The target was the response regulator rcp1 from Pirellulaceae.

Target sequence: MKISNAVVLLVEDNADDAYLTSVGFKRSDHDVTLHHVSNGEQCMEFLRKKGRFVDAPTPDIVLLDLNMPVMDGREVLAEISQDERLRRIRLLVLTTSDSPQDLAIAYEHGCASYIVKPFDLHDLQHTVDQICDYWFDITSLPTKA

Starting minibinder sequence: SIDAMLDELAEMGVEIVMNPQSPEIEQRVEDFVSRLLDLIEAVGGDISEEDREELLRLLQALIEAPPGELDKKAYKVLRFVLRYRRKYRERAAQ

Co-folded model of the target and the binder:
Amino acid sequence: MKISNAVVLLVEDNADDAYLTSVGFKRSDHDVTLHHVSNGEQCMEFLRKKGRFVDAPTPDIVLLDLNMPVMDGREVLAEISQDERLRRIRLLVLTTSDSPQDLAIAYEHGCASYIVKPFDLHDLQHTVDQICDYWFDITSLPTKA
Amino acid sequence: SIDAMLDELAEMGVEIVMNPQSPEIEQRVEDFVSRLLDLIEAVGGDISEEDREELLRLLQALIEAPPGELDKKAYKVLRFVLRYRRKYRERAAQ
Repeated sequence: MKISNAVVLLVEDNADDAYLTSVGFKRSDHDVTLHHVSNGEQCMEFLRKKGRFVDAPTPDIVLLDLNMPVMDGREVLAEISQDERLRRIRLLVLTTSDSPQDLAIAYEHGCASYIVKPFDLHDLQHTVDQICDYWFDITSLPTKA
Repeated sequence: SIDAMLDELAEMGVEIVMNPQSPEIEQRVEDFVSRLLDLIEAVGGDISEEDREELLRLLQALIEAPPGELDKKAYKVLRFVLRYRRKYRERAAQ
């Protein structure tokens, strides 16, 4: 079932990478509302609708980098996996880490996919297009609460 | 404004990197280089000598790029623009 007006939360501390990822969504054929936070603490506040995020929408997917300051993506994975409501969210890891340990831990905590960030803009665009095609055109996602 | 120029330059850079075989590519590269020179003039002394020298070196490499390397050279310029924009916005927030 194709989703119109999909909501994506990008969790990425590098503002330059966040910009290029946002360009990828803007250039895709999908209607995506992209939200961006820069660390794990902000990610948890967004998902729990706390503080400045009280009116935040529930994302259809979360794109999560592992290597971040303050609260890194591994800590986010662990915290989300322990929360009955939040663990239902499709969390896709998008990270420079190709570590087998990180891959194993991410799937143990229930990530839906583990994606190693491409180095060039063409491959990044392709990756964003494939995420949108698979998750918003091909899969069925539960109704958001 | 400088902020608006930086946003425009980022978009121009993305377009060149993503479409290096476009029939308009020579004009787009020319416009990109011209607009970057306008940025250097507009920021004046606010750009560090190190950043200014790096930008000019990257522009020379882009101008001299063979067709098969155009996207790679343009991407280096785009990354410079993004980094400079980030630094510019950080200064404005202080």

All structures and binding effects described here were predicted by computation, and none was measured in a laboratory.

## Mutant 1

Glu15Met + Tyr75Met + Leu78Arg made the modelled interaction far weaker than that of the starting design, which remained the current lead. Binder Glu15, on helix 1, had formed a salt bridge with target Arg27. On helix 4, Tyr75 had rested against target Leu20 and Leu121, and Leu78 had grazed the same pair. The mutant could not be placed reliably on the target. Removing a charge pair and bringing arginine near two leucines were both plausible costs, but their effects could not be separated.

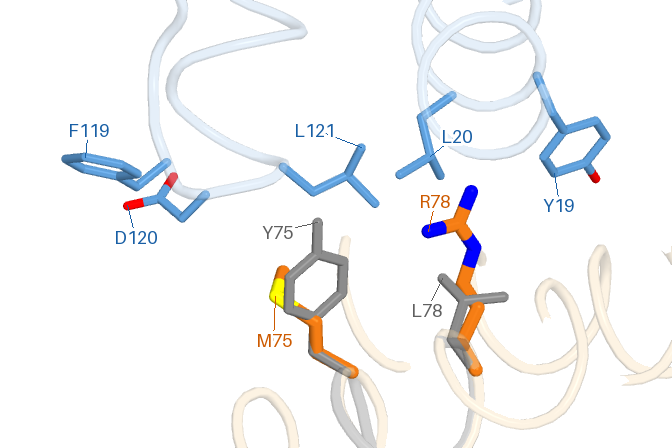
Tyr75Met and Leu78Arg are overlaid on the earlier design's pose near target Leu20, Phe119 and Leu121, with old side chains in gray, new ones in orange and target residues in blue. The close-ups each come from a single predicted structure, whose polar contacts are dashed; only those that persist from model to model count as bonds in the text.

## Mutant 2

Val14Glu + Asp71Glu + Leu82Gly was predicted to destabilize the complex severely. Binder Val14 had lain against target Val23 and Leu121, and binder Leu82 against target Asp16, Tyr19 and Leu20, while Asp71 only brushed target His122. No dependable binding arrangement emerged. A carboxylate probably suited the nonpolar patch poorly, and glycine would both remove a contacting side chain and loosen helix 4.

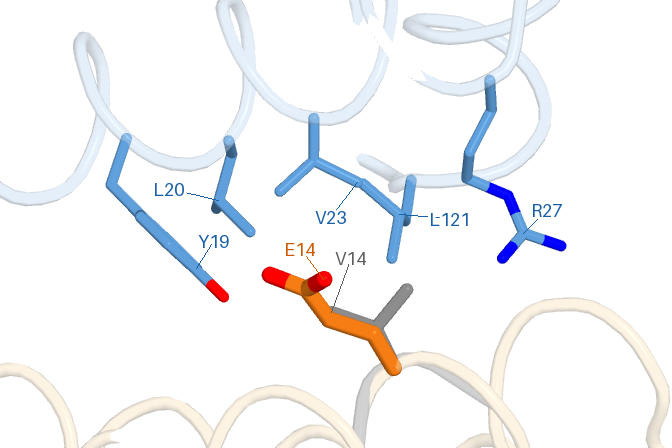
Val14Glu is superimposed on the earlier design's pose beside target Val23 and Leu121.

## Mutant 3

Ala10Gly + Met18Phe + Arg86Lys brought a large predicted loss. In the current lead, Ala10 sat against target Tyr19, Met18 nestled among target Arg27, Leu121, His122 and Gln125, and Arg86 formed a salt bridge with target Asp16. The mutant's position was too uncertain to read new contacts. Glycine removed a methyl group, phenylalanine added a rigid ring and lysine shortened the reach of a positive charge, but this mutant alone could not show which mattered.

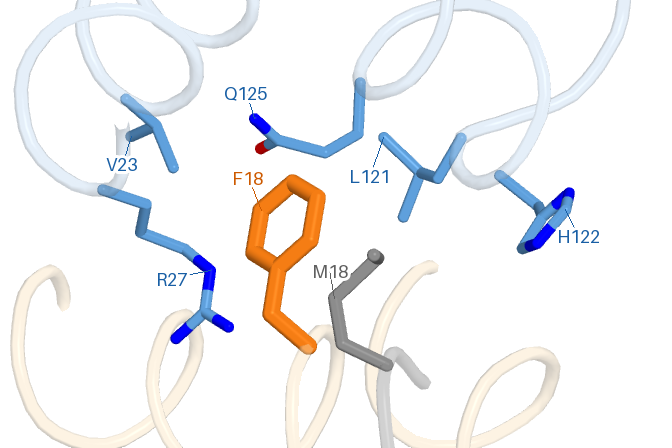
Met18Phe is shown with target Arg27, Leu121, His122 and Gln125.

## Mutant 4

With Arg85Asn, the modelled interaction got weaker. Binder Arg85, on helix 4, had leaned against target Tyr19, whereas asparagine kept no consistent contact. Arginine's long chain and flat guanidinium group can lie along an aromatic ring, and asparagine was probably too short to do the same.

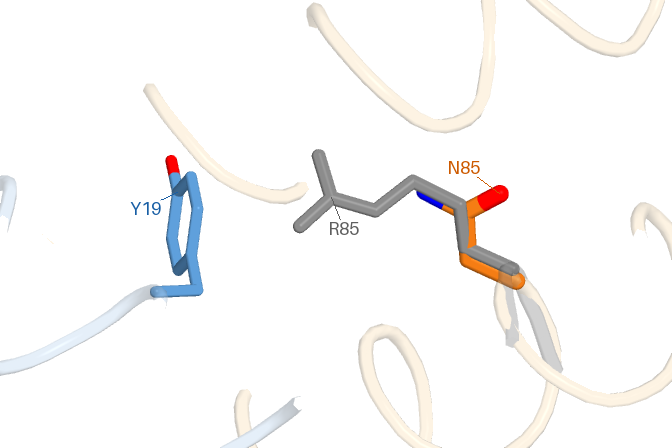
Arg85Asn is shown beside target Tyr19.

## Mutant 5

The modelled interface deteriorated sharply with Met18Glu + Arg79Lys + Arg85Ile. Binder Met18 had fitted against target Leu121 and its neighbours, Arg79 had paired with target Asp17 while lying against target Leu20, and Arg85 had met target Tyr19. The prediction gave no trustworthy placement. Burying a charge at position 18 may have been costly, as may shortening the side chains at 79 and 85. The starting design stayed the current lead.

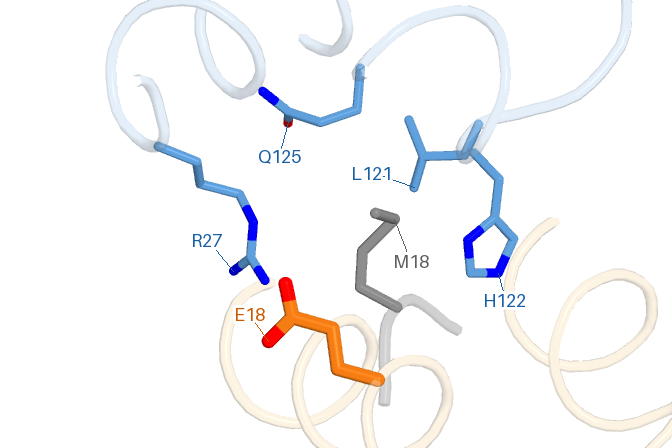
Met18Glu is laid onto the earlier design's pose among target Arg27, Leu121, His122 and Gln125.

## Mutant 6

Ala4Glu + Gly13Ala + Gln27Glu gave a predicted gain and became the current lead. None of these binder positions, 4 and 13 on helix 1 and 27 on helix 2, held a lasting contact with the target before or after. Elsewhere, binder Arg79 lost its close fit against target Leu20, so the contacts did not explain the gain. Alanine favors a helix more than glycine does and may have steadied helix 1, but it was never tested alone.

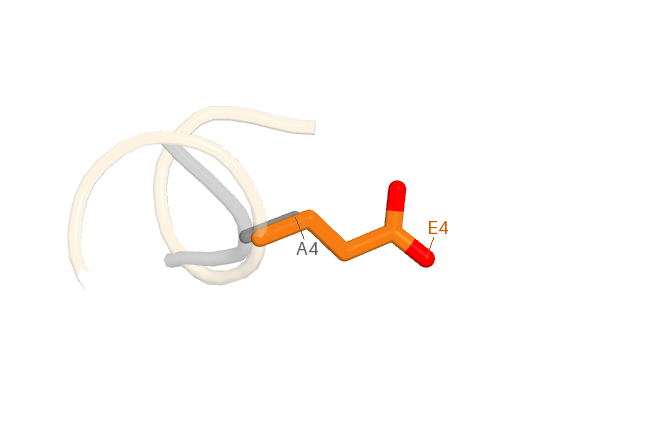
Ala4Glu is shown with no target residue close enough to be drawn.

## Mutant 7

Glu11Phe + Asn19Tyr + Arg79Tyr left the modelled interaction much weaker than in the new lead. All three binder residues had made only light contact there: Glu11 with target Tyr19, the loop residue Asn19 with target Arg27, and Arg79 with target Asp17 and Leu20. The mutant had no well-defined bound position. The added rings may have crowded the interface, and tyrosine at 79 offered no positive charge to target Asp17.

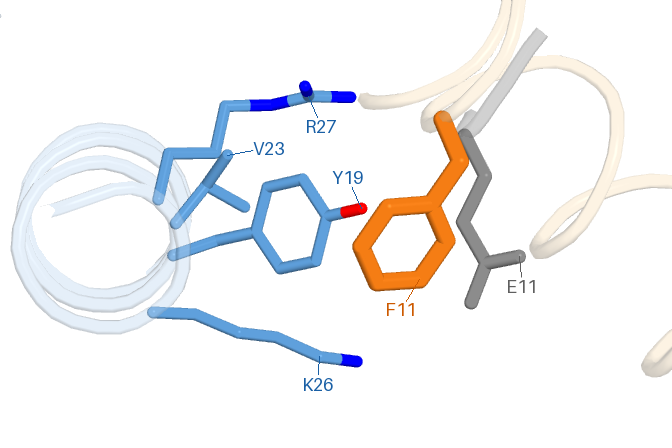
Glu11Phe appears with target Tyr19, Val23, Lys26 and Arg27.

## Mutant 8

A large predicted loss followed Val17Ser + Met18Gln + Asn19Trp. Binder Val17 had pressed against target Leu121 and made a backbone hydrogen bond to target His122. Met18 had also covered target Leu121, and Asn19 had skimmed target Arg27. New contacts could not be assigned with confidence. Making the end of helix 1 polar likely spoiled its match to the leucine, although the bulky tryptophan could also have contributed.

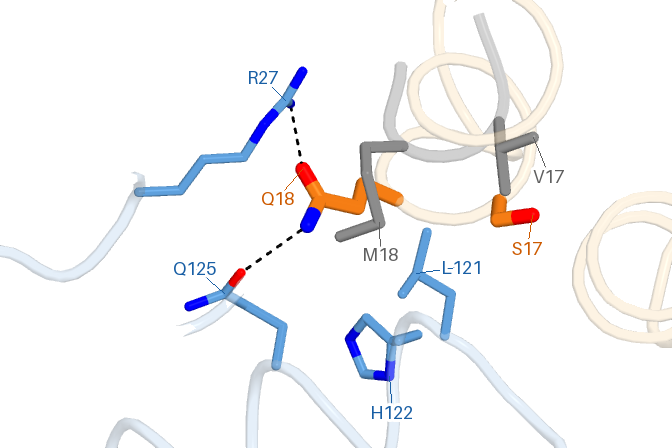
Met18Gln and Val17Ser appear with target Arg27, Leu121, His122 and Gln125.

## Mutant 9

Ala10Val + Tyr75Arg + Arg83Lys was predicted to destabilize the complex greatly. In the current lead, Ala10 sat against target Tyr19, Tyr75 lightly touched target Leu20, Phe119 and Leu121, and Arg83 just reached target Asp16. The model settled on no convincing complex. Branched valine may have fitted poorly beside the target's ring, and arginine at 75 would have brought charge to a hydrophobic surface.

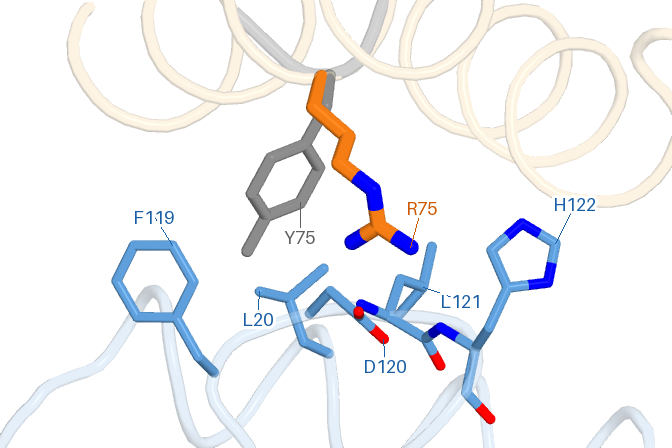
Tyr75Arg is overlaid on the earlier design's pose near target Leu20, Phe119 and Leu121.

## Mutant 10

Ala10Gly alone made the modelled interaction far weaker. The binder's alanine had fitted snugly against target Tyr19, while glycine hardly reached it. The methyl group probably supplied both a close nonpolar contact and support for helix 1. This suggested that Ala10Gly could have been enough to account for the loss in mutant 3, although that mutant came from an earlier lead.

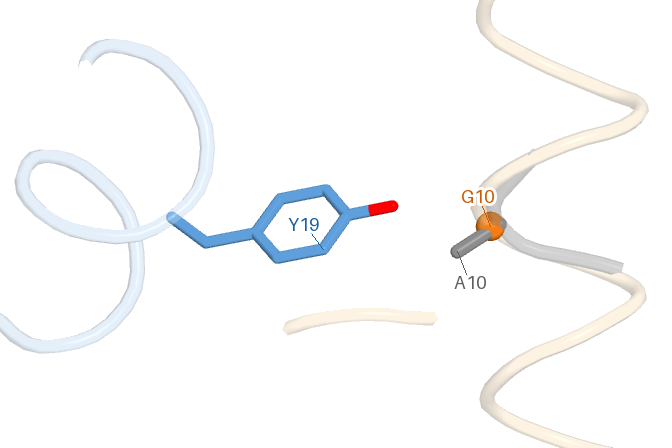
Ala10Gly is shown next to target Tyr19.

## Mutant 11

Leu82Met produced a large predicted loss. The binder's methionine met target Asp16, Tyr19 and Leu20 just as leucine had, so a change of partners did not explain it. Leucine's branched, less flexible side chain may have filled the space better, which would mean that hydrophobicity alone was not enough here.

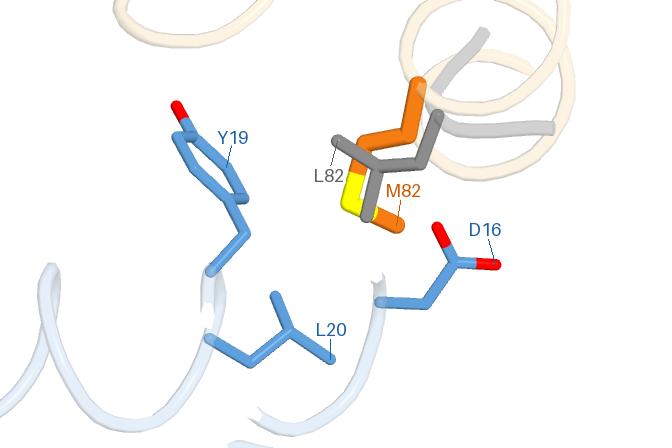
Leu82Met is shown with target Asp16, Tyr19 and Leu20.

## Mutant 12

With Ala10Asp + Leu78Pro + Arg85Lys, the modelled interface deteriorated severely. Binder Ala10 and Arg85 had both rested on target Tyr19, and Leu78 had made glancing contact with target Leu20 and Leu121. How the mutant would sit remained unresolved. Proline probably disrupted the backbone hydrogen bonding of helix 4, and aspartate would have put a charge where a methyl group had met the ring.

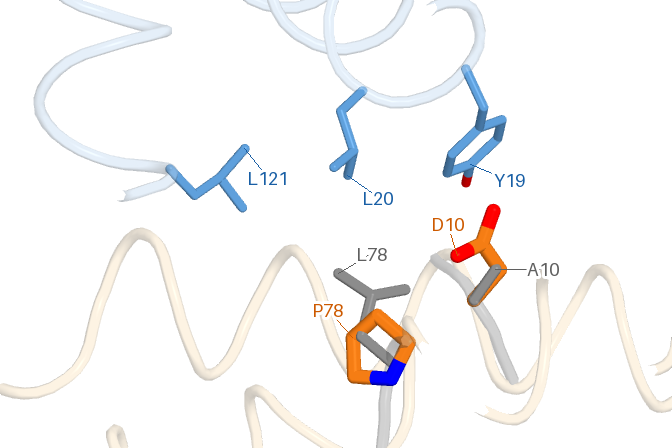
Ala10Asp and Leu78Pro are superimposed on the earlier design's pose near target Tyr19, Leu20 and Leu121.

## Mutant 13

Lys87Glu was predicted to stabilize the complex and was carried into the current lead. Neither lysine nor glutamate at this helix 4 position engaged the target consistently, so no direct contact accounted for the result. That stretch of the binder was rich in arginine, and a negative charge may have eased repulsion within the helix.

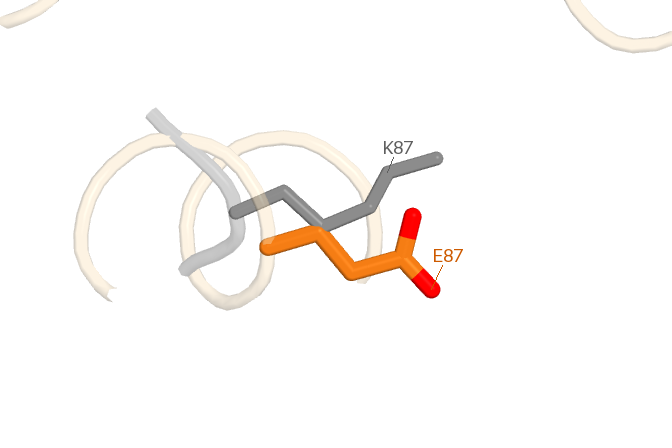
Lys87Glu is shown without target residues, none being near enough to draw.

## Mutant 14

The modelled interaction got much weaker with Tyr75Val. Binder Tyr75 had lain against target Leu121 in the current lead, and with valine the binder could no longer be positioned reliably. The smaller side chain probably could not span the gap from helix 4. Methionine and arginine here had also accompanied large predicted losses, consistent with a need for the aromatic ring, but only valine was tested alone.

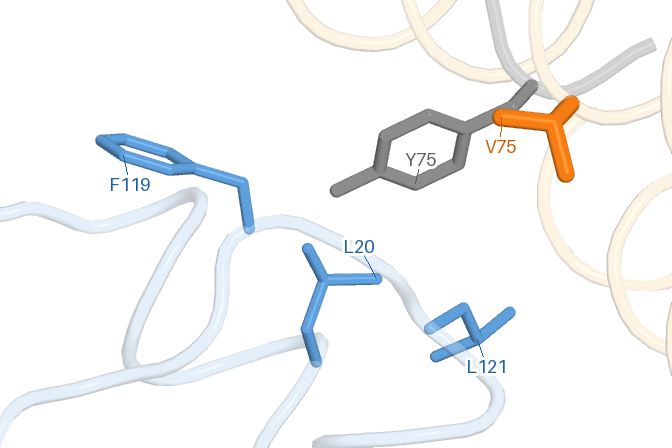
Tyr75Val appears beside target Leu20, Phe119 and Leu121.

## Mutant 15

Arg85Asn, now made in the updated lead, again gave a predicted loss. As in mutant 4, the binder's arginine had contacted target Tyr19 and asparagine did not maintain a contact. The same result in two backgrounds supported the inference that reach mattered here, though the cost was smaller than for the single mutations at 10, 75 and 82.

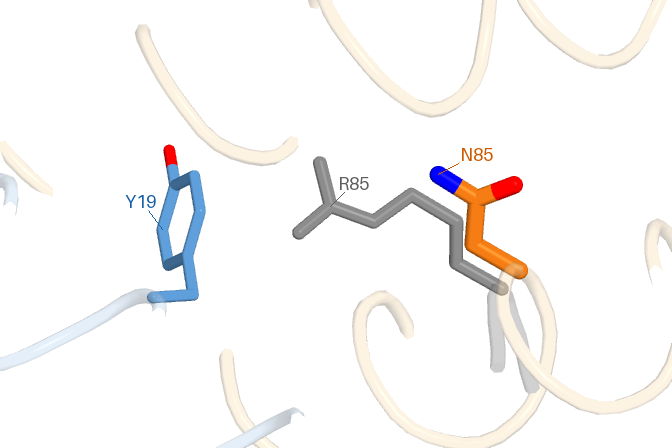
Arg85Asn appears with target Tyr19.

## Mutant 16

With Met18Phe + Pro20Tyr + Arg57Glu, the modelled interface improved, and this mutant became the current lead. Binder Phe18 kept methionine's partners, target Arg27, Leu121, His122 and Gln125. In the binder's loop, Tyr20 grazed target His122, where proline had made no regular contact. Position 57, on helix 3, had no stable contact either way, and binder Tyr75 regained close contact with target Leu20.

The phenyl ring may have filled its site more fully, but none of the three mutations could be given the credit alone. Phenylalanine was at least tolerated, which the grouped loss in mutant 3 had concealed.

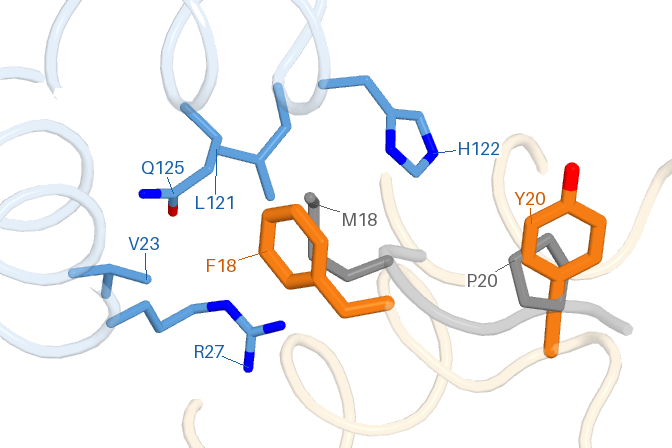
Met18Phe and Pro20Tyr are shown with target Arg27, Leu121, His122 and Gln125.

## Mutant 17

Leu82Arg was predicted to destabilize the complex heavily, and the current lead was kept. Binder Leu82 had sat against target Asp16, Tyr19 and Leu20, and the mutant yielded no credible bound arrangement. Although arginine could in principle pair with the aspartate, its length and charge probably suited the other two residues poorly. Together with the glycine and methionine mutants, this pointed to a site closely matched to leucine's shape.

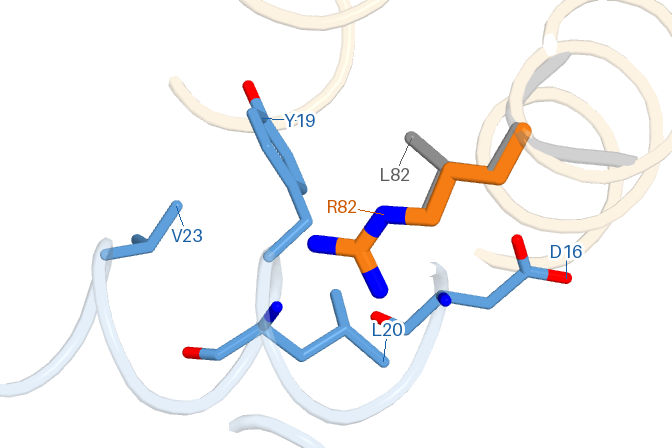
Leu82Arg is laid onto the earlier design's pose near target Asp16, Tyr19, Leu20 and Val23.

## The final design and the target's preferences

Mutant 16 was the best design overall, with a large predicted gain over the start and a confidently modelled interface. It carried Ala4Glu + Gly13Ala + Met18Phe + Pro20Tyr + Gln27Glu + Arg57Glu + Lys87Glu.

Final sequence: SIDEMLDELAEMAVEIVFNYQSPEIEERVEDFVSRLLDLIEAVGGDISEEDREELLELLQALIEAPPGELDKKAYKVLRFVLRYRREYRERAAQ

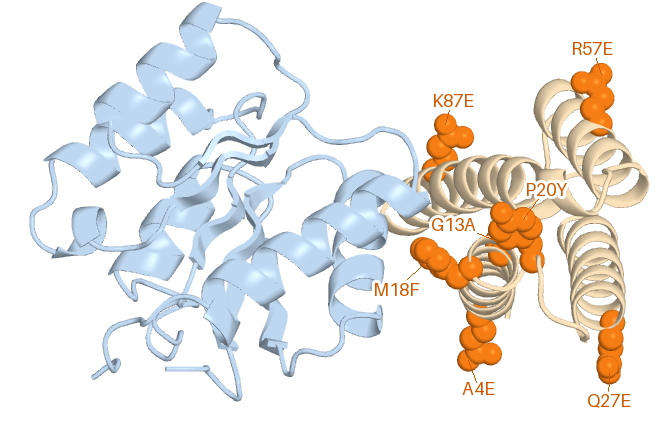
The whole final complex is shown with the target in pale blue, the binder in pale orange and the side chains that differ from the start as orange spheres.

The predictions favored a binder whose helices 1 and 4 covered the largely nonpolar patch of target Tyr19, Leu20, Val23 and Leu121. On helix 1, that meant alanine at 10 against target Tyr19, valines at 14 and 17 against target Val23 and Leu121, and a large hydrophobic residue, phenylalanine or methionine, at 18. On helix 4, it meant leucines at 78 and 82 and tyrosine at 75, which in the final model also hydrogen-bonded to the backbone of target Phe119. Single mutations gave the firmest evidence for positions 10, 75 and 82.

Polar contacts bordered this patch in the final model. Binder Glu15, Arg79 and Arg86 formed salt bridges with target Arg27, Asp17 and Asp16, respectively, and binder Asp71 hydrogen-bonded to target His122, though none of these positions was tested alone. Arginine was preferred to asparagine at binder position 85, even though it was not among the final model's main contacts.

The predictions favored keeping charged or polar replacements off the nonpolar face, avoiding glycine and proline in the contacting helices, and preserving side-chain shape at 10, 75 and 82. Every predicted gain kept that face hydrophobic and included a new glutamate away from the interface, a change isolated only in Lys87Glu.